# Editing a nanobody against the type VI secretion protein TagO

The site on TagO, a type VI secretion system-associated protein from Alphaproteobacteria, posed a problem of mixed chemistry. An exposed phenylalanine and a proline lay among acidic, basic and neutral polar side chains, so a binder had to cover a small hydrophobic patch while accommodating the charges around it. All structures and outcomes here were computed, and no affinity was measured.

Target sequence: MRVSVTIAALLLAAGSPATAAEPLRAQLEACAGENSDLDRLACYDRLSGRTPKTSVSRRGNWQVEERISKLTDDRNVFLTTFSREAVDCGRFTREPIQLHIRCMENTTALFFATHCHMTSSRYNDYGDIEYRLDRDPAGVVSAAESTDSSSLGLWSGARSIPFIKGMFGKSELVVRMTPYGESPFMATFDISGLEEQIAPLREACGW

Starting nanobody: QVQLQESGGGLVQPGGSLRLSCAASGTISRLLNAGWYRQAPGKERELVASILNDDRILYAESVEGRFTISRDNVKNTLYLQMNSLKPEDTAMYYCRDYLSKSWGQGTQVTVSS

Predicted structure:
Amino acid sequence: MRVSVTIAALLLAAGSPATAAEPLRAQLEACAGENSDLDRLACYDRLSGRTPKTSVSRRGNWQVEERISKLTDDRNVFLTTFSREAVDCGRFTREPIQLHIRCMENTTALFFATHCHMTSSRYNDYGDIEYRLDRDPAGVVSAAESTDSSSLGLWSGARSIPFIKGMFGKSELVVRMTPYGESPFMATFDISGLEEQIAPLREACGW
Amino acid sequence: QVQLQESGGGLVQPGGSLRLSCAASGTISRLLNAGWYRQAPGKERELVASILNDDRILYAESVEGRFTISRDNVKNTLYLQMNSLKPEDTAMYYCRDYLSKSWGQGTQVTVSS
């Protein structure tokens, strides 16, 4: 009883009146069928009447993905961008490193994913990330490696959210990190557009 | 999972051309942030070219001006156009999808008179 009414009501409540929902739903499904990300975005923009200004959704090269947790029905939101440089980790091939910001299980994390072996220690500078935002004074954050040792990150909201807020309105983040047994590397990220692009993540994680 | 398959390698004379392709299959579209790598016998695998989601392109100095990376997001296919080939370009060429950390099996390119 409630399921049938809820399904019909939810579809209409999420979109438009019933008469508009039929043609709009079909148009949305047609847009979802586009394989090209740019064509799909343009398709959705036409339906909403949005001006092409946002066709530069690649501002800062942020890739935004959303998933619904099968265990909790929570929205998980992931933002990814890549360094300008391809980074060398000694014996590994040179490749760009990744900056990730995620909301998962109501926890906001920021981390740098690499192809290097990363570690941290209270007894030395491993895990310390030297950083600079635009022309601000350089800072240091103490990060921790991921379980597979390929990333360094701020894994709690208490650590990550203040750092992320400091990135708002900035165009460039430079980091210096030291892989285990290797020389430090530097990586540069275009972080412009973050404040606009992160909105789904902030909504999902309640900040 | 992303599965990558390279093709287009072969034997070619110095000065010749080849076009490599890398097709992504499995789940939804990948190769938005991807690269071509190569490994010659006895050498470490090296970056040849990369292309990112915002169309930024990086070439190794040794191939710039001769090689062109491109992609077709509809076909989930990455390309490497290789012109003015030299014996030094002889290697196994690999496709890499950065987000999934996937490698292809490789395709052999041999430049020999």

Numbering runs sequentially along each chain, without an antibody scheme.

In the starting model, binder N33 (CDR1), L52 (CDR2) and Y98 (CDR3) surrounded target F82, and binder L99 rested on target T80. Binder R30, D55 and R96 formed salt bridges with target E65, R58 and E95, respectively. From the framework, binder Y37 and R45 lay against target T93. Each design was made from, and compared with, the best design so far. Edit positions always refer to the binder.

## N to Y at position 53, R to W at 56, Y to K at 98

Predicted affinity decreased sharply, and no reliable pose emerged. Binder Y98 had packed against target F82, E95 and P96, which a flexible, charged lysine may cover poorly. The two bulky CDR2 replacements could also have contributed.

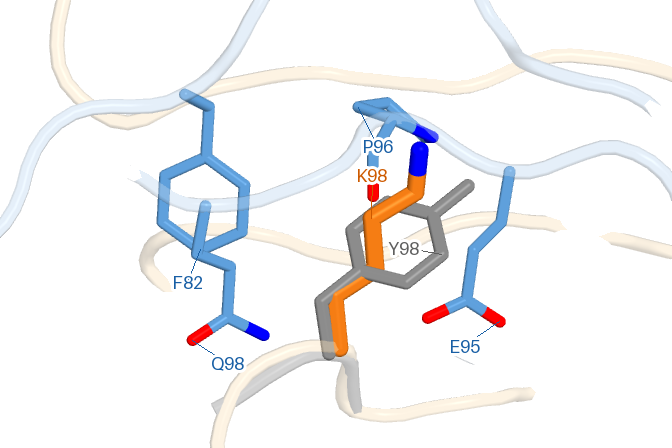
Y to K at position 98, overlaid on the earlier pose near target F82, E95, P96 and Q98, with the old side chain gray, the new orange and the target blue. Dashes in these pictures mark polar contacts in a single prediction; a bond that most other predictions lack is treated as absent in the text.

## L to I at position 52, Y to H at 98, L to R at 99

This design also brought a large decrease in predicted affinity and could not be placed confidently. All three original residues had packed on the target, and the CDR3 replacements put more polar groups beside its hydrophobic patch.

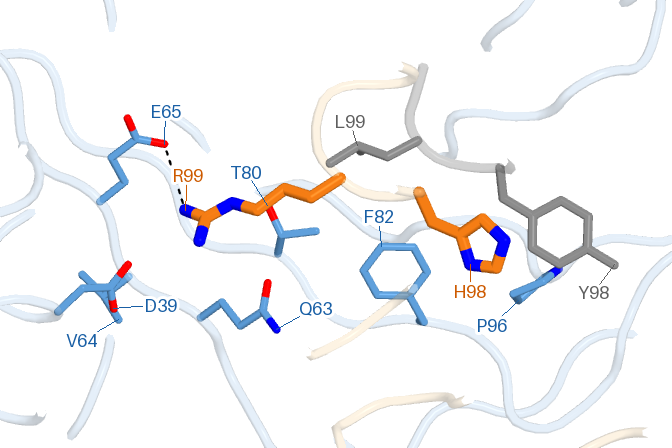
Y to H at position 98 and L to R at 99, near target T80, F82 and P96.

## S to N at position 29, R to L at 56, R to Y at 96

Predicted affinity fell steeply, leaving no dependable pose. Removing binder R56 took a positive charge away from target R84, but tyrosine at 96 could not keep the salt bridge to target E95. Binder S29, in CDR1, had made no stable contact.

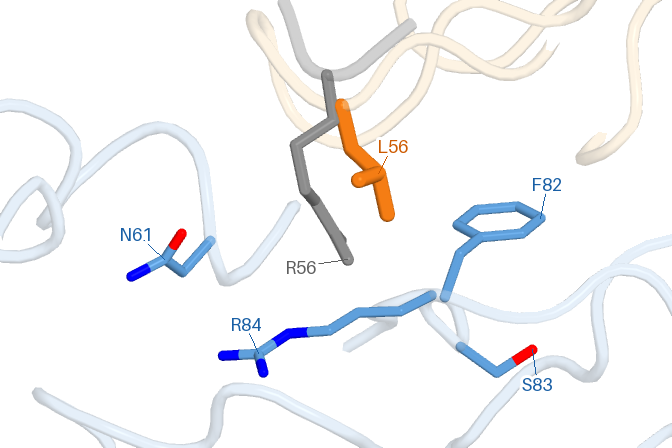
R to L at position 56, near target F82, S83 and R84.

## Y to F at position 98

Predicted affinity was essentially unchanged, and the edit was not kept. Phenylalanine preserved the packing and the backbone hydrogen bond to target Q98, suggesting that the hydroxyl mattered little in this pose. Elsewhere, the salt bridge from binder D55 disappeared, and binder D54 approached the similarly charged target D190.

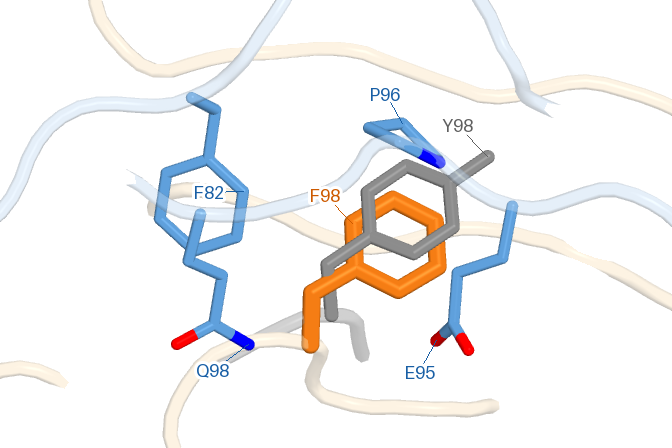
Y to F at position 98, near target F82, E95, P96 and Q98.

## R to K at position 30, D to K at 55, Y to M at 98

A large decrease in predicted affinity followed, with the pose unresolved. The edits altered the salt-bridge partner of target E65, reversed the charge facing target R58 and removed the ring at 98. Any of these might have been costly.

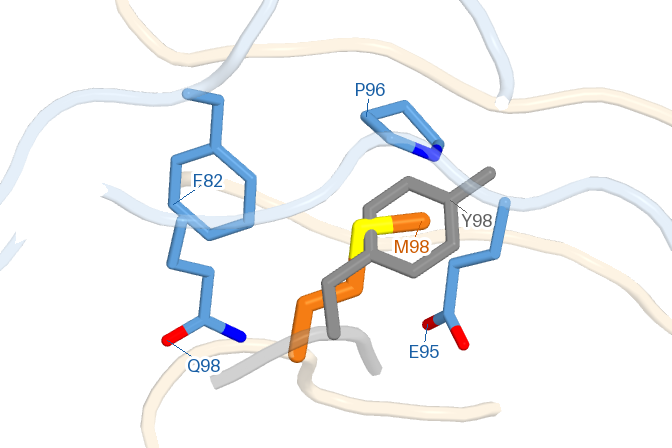
Y to M at position 98, near target F82, E95 and P96.

## Y to N at position 98

This edit alone decreased predicted affinity greatly and left no credible pose. Asparagine is short and polar, so it probably could not replace the broad contact that tyrosine and phenylalanine both made with target F82, E95 and P96.

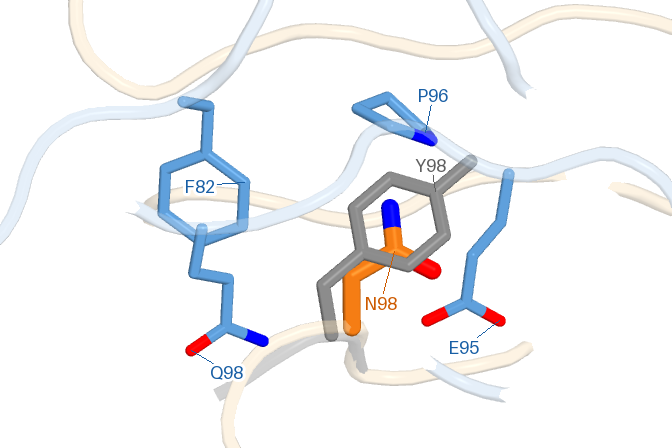
Y to N at position 98, overlaid on the earlier pose near target F82, E95 and P96.

## N to S at position 33, N to P at 53, L to K at 99

Predicted affinity decreased, and the placement was uncertain. Binder N33 had hydrogen-bonded to target Q63 and touched target F82, contacts that a shorter serine might miss. Proline could also have constrained CDR2, while lysine put a charge where leucine had packed.

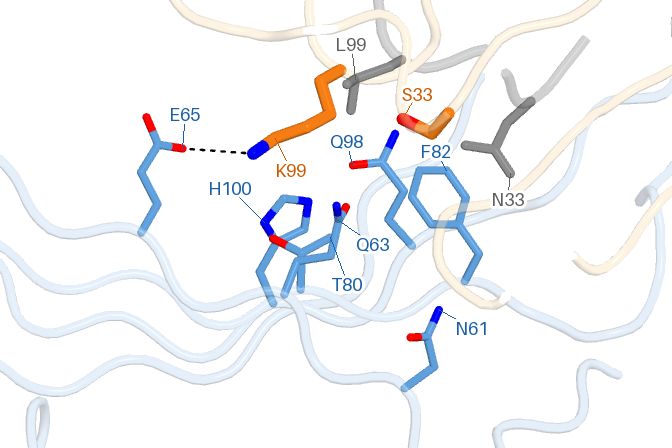
L to K at position 99 and N to S at 33, near target Q63, T80 and F82.

## D to G at position 54

Predicted affinity increased, making this the best design so far. Aspartate had leaned on target R58 and N61, whereas glycine made no lasting contact. The pose shifted, and binder L52 now reached target P96 as well as F82. Glycine's flexibility may have let CDR2 settle more favorably. The edit was carried forward.

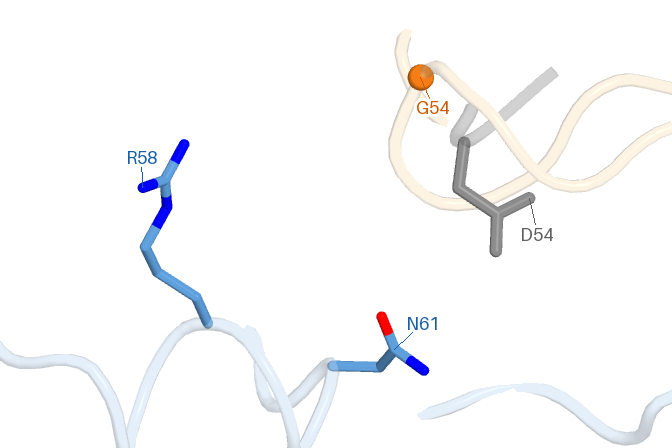
D to G at position 54, near target R58 and N61.

## R to Y at position 56

Against the G54 design, predicted affinity decreased. Binder R56 had by then been hydrogen-bonding to the backbone of target F82, while tyrosine packed on target R84 instead. The pose moved and binder N53 gained a hydrogen bond to target T81, but the exchange apparently did not pay here.

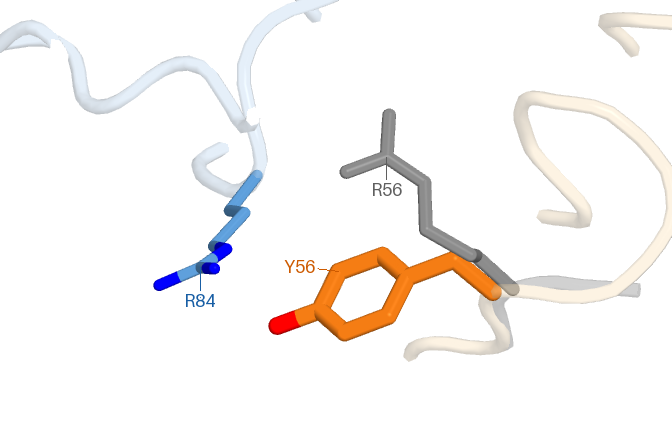
R to Y at position 56 near target R84, with the earlier binder overlaid on the new pose.

## K to Y at position 101

The decrease in predicted affinity was large. Lysine at this CDR3 position had no steady partner, whereas tyrosine packed against target Q98 and hydrogen-bonded to it in a shifted pose. Those added contacts did not explain the loss.

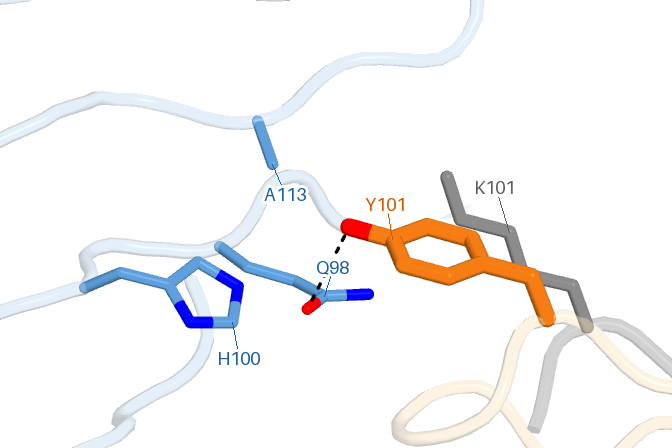
K to Y at position 101, near target Q98, H100 and A113.

## Y to F at position 98, with G54 present

This time predicted affinity decreased. The ring kept its packing partners and the backbone regained a hydrogen bond to target Q98, so the local contacts offered no explanation. The pose shifted, and an edit that had been neutral earlier proved unfavorable in this background.

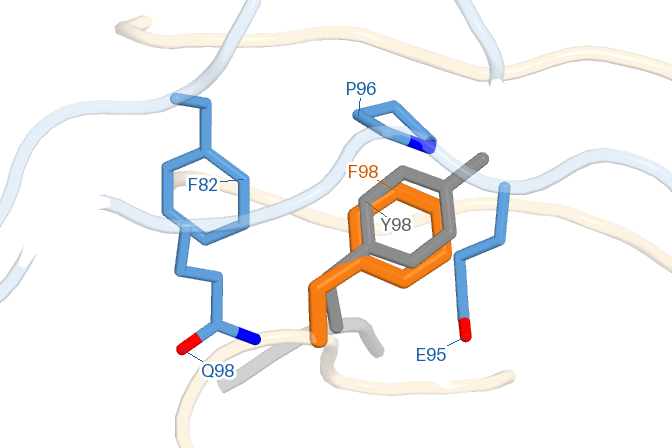
Y to F at position 98, near target F82, E95, P96 and Q98.

## R to Y at position 56, Y to F at 98, K to Y at 101

Together, these edits decreased predicted affinity substantially and gave no trustworthy pose. Each had been unfavorable alone in the G54 design, and combining the aromatic replacements rescued none of them.

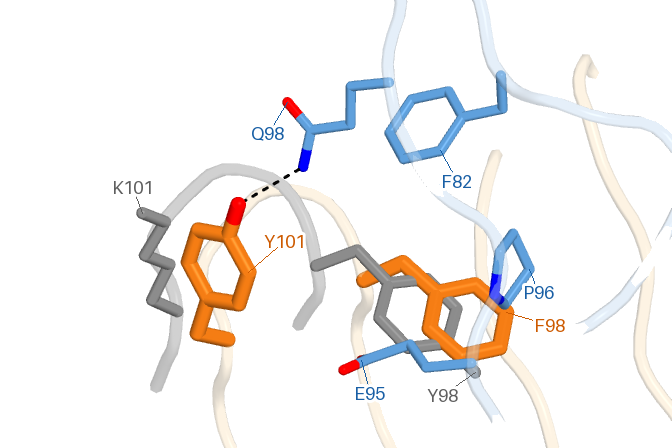
Y to F at position 98 and K to Y at 101, near target F82, P96 and Q98.

## T to A at position 27, L to R at 58, Y to F at 98

Predicted affinity dropped far below that of the G54 design, with no settled pose. Binder T27, in CDR1, had lacked a steady contact. Binder L58, in CDR2, had grazed target R84, E85 and A86, where arginine could meet either charge. Neither edit's effect could be separated from that of phenylalanine.

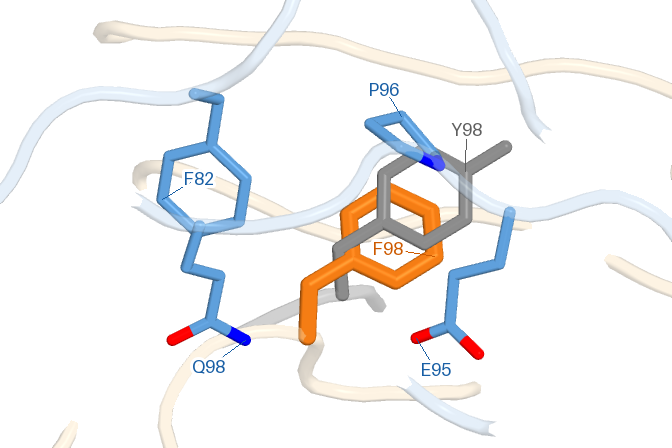
Y to F at position 98, near target F82, E95 and P96.

## L to V at position 52, R to Y at 56, L to Y at 99

Predicted affinity increased greatly, and all three edits were carried forward in the best design so far. Binder L99 had been packing on target F82. In the shifted pose, Y99 spanned target Q63, T80 and F82 and hydrogen-bonded to target E65. A ring with a polar tip plausibly suited this boundary between hydrophobic and charged surface.

Binder V52 kept leucine's contacts with target F82 and P96, and binder Y56 again traded a backbone hydrogen bond for packing on target R84. Since Y56 alone had been unfavorable, the gain presumably depended on one or both of its companions.

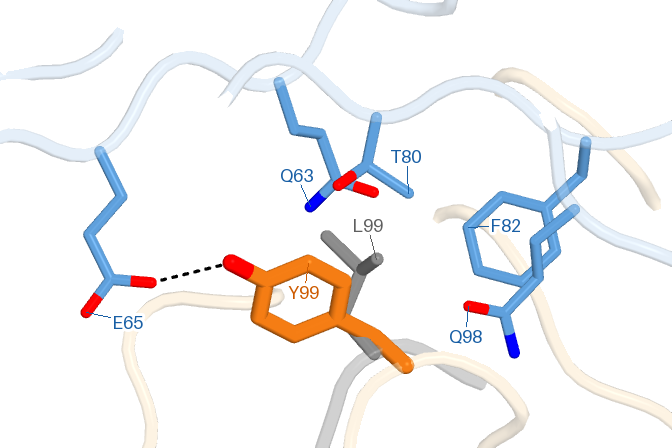
L to Y at position 99, near target Q63, E65, T80 and F82.

## V to L at position 52, G to R at 54, L to H at 58

Relative to the new best, predicted affinity decreased sharply. In an altered pose, binder L52 touched target P96 but no longer F82, and binder H58 found no steady partner. Binder R54 hydrogen-bonded to the backbone of target G60, but giving up glycine may have cost the loop a favorable shape.

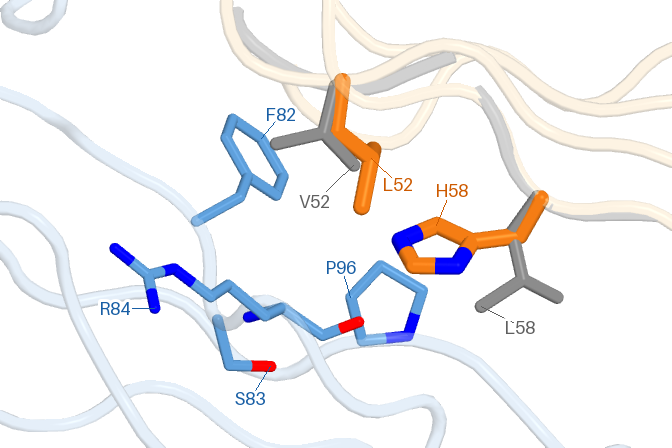
V to L at position 52 and L to H at 58 near target F82, R84 and P96, with the earlier binder overlaid on the new pose.

## N to Y at position 53, L to I at 58, Y to K at 99

Here too, predicted affinity decreased by a wide margin. As the pose moved, binder Y53 gained hydrogen bonds to target N61, T81 and F82, and binder I58 packed on target E85 and A86. Binder K99, however, kept only the contact with target F82. Losing tyrosine's wider reach may have outweighed the additions.

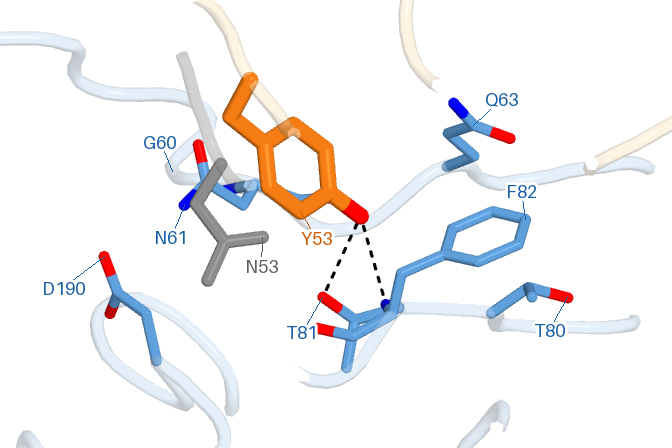
N to Y at position 53, near target N61, T81 and F82.

## N to S at position 33, N to H at 53, Y to K at 98

The model yielded a large decrease in predicted affinity and no convincing pose. Binder N33 and Y98 had both packed on target F82, while binder N53 had only brushed the site. The result fit a need for the ring at 98, without isolating it.

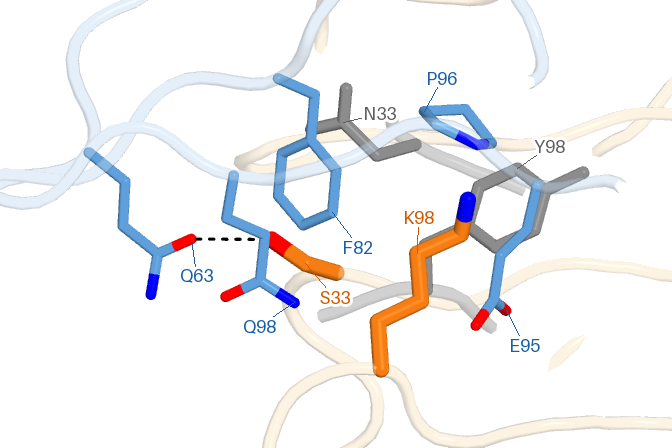
Y to K at position 98 and N to S at 33, near target F82, E95 and P96.

## N to S at position 33, L to Y at 58, R to Y at 96

Predicted affinity decreased markedly. In a shifted pose, binder S33 still met target F82, and binder Y58 merely skimmed target R94. Binder Y96 made only faint contact with target E95, so the missing salt bridge was a plausible contributor.

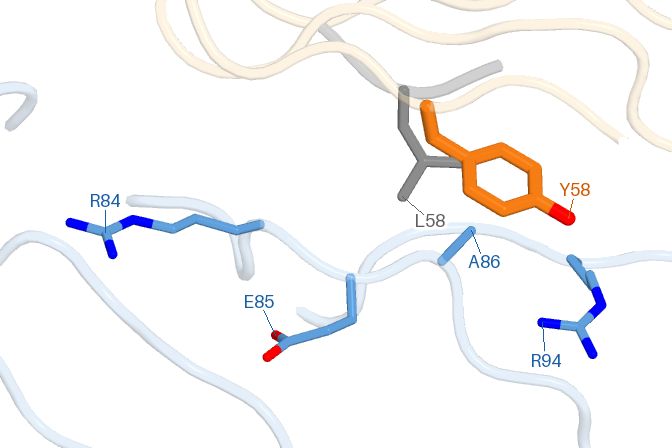
L to Y at position 58, near target R84, E85, A86 and R94.

## The overall best design

The best design combined D to G at position 54 with L to V at 52, R to Y at 56 and L to Y at 99. Its modelled interface was confident, and its predicted affinity was far above that of the start.

Final nanobody: QVQLQESGGGLVQPGGSLRLSCAASGTISRLLNAGWYRQAPGKERELVASIVNGDYILYAESVEGRFTISRDNVKNTLYLQMNSLKPEDTAMYYCRDYYSKSWGQGTQVTVSS

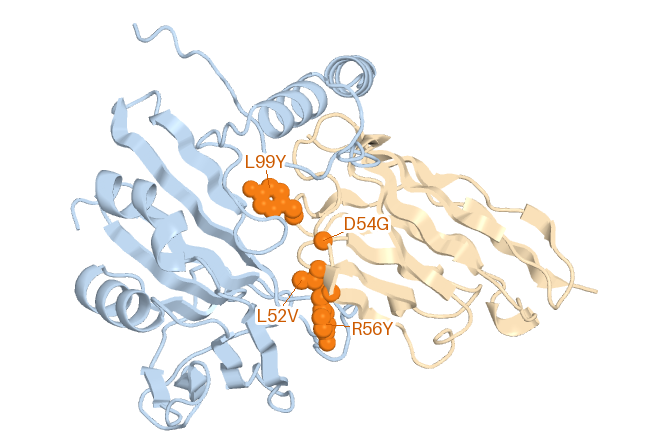
The whole final complex, with the target pale blue, the binder pale orange and the changed side chains as orange spheres.

## What this target wants from a binder

The predictions favored enclosing target F82 with binder N33, a compact hydrophobic V52 and tyrosines at 98 and 99. The ring at 98 also covered target E95 and P96, while the hydroxyl at 99 reached target E65. Around this core, binder R96 paired with target E95, binder Y56 lay on target R84, and binder Y37 packed on target T93 and hydrogen-bonded to the backbone of target R94. Glycine was preferred to aspartate at 54, despite making no steady contact.

The predictions argued against asparagine or, once G54 was present, phenylalanine at 98, and against tyrosine at 101. Tyrosine at 56 was favored only alongside V52 and Y99. Basic residues at 98 or 99, serine at 33 and loss of R96 also accompanied decreases in predicted affinity, though always with other edits. Extra peripheral contacts were a poor guide to improvement, so the models favored preserving the packing around target F82 first.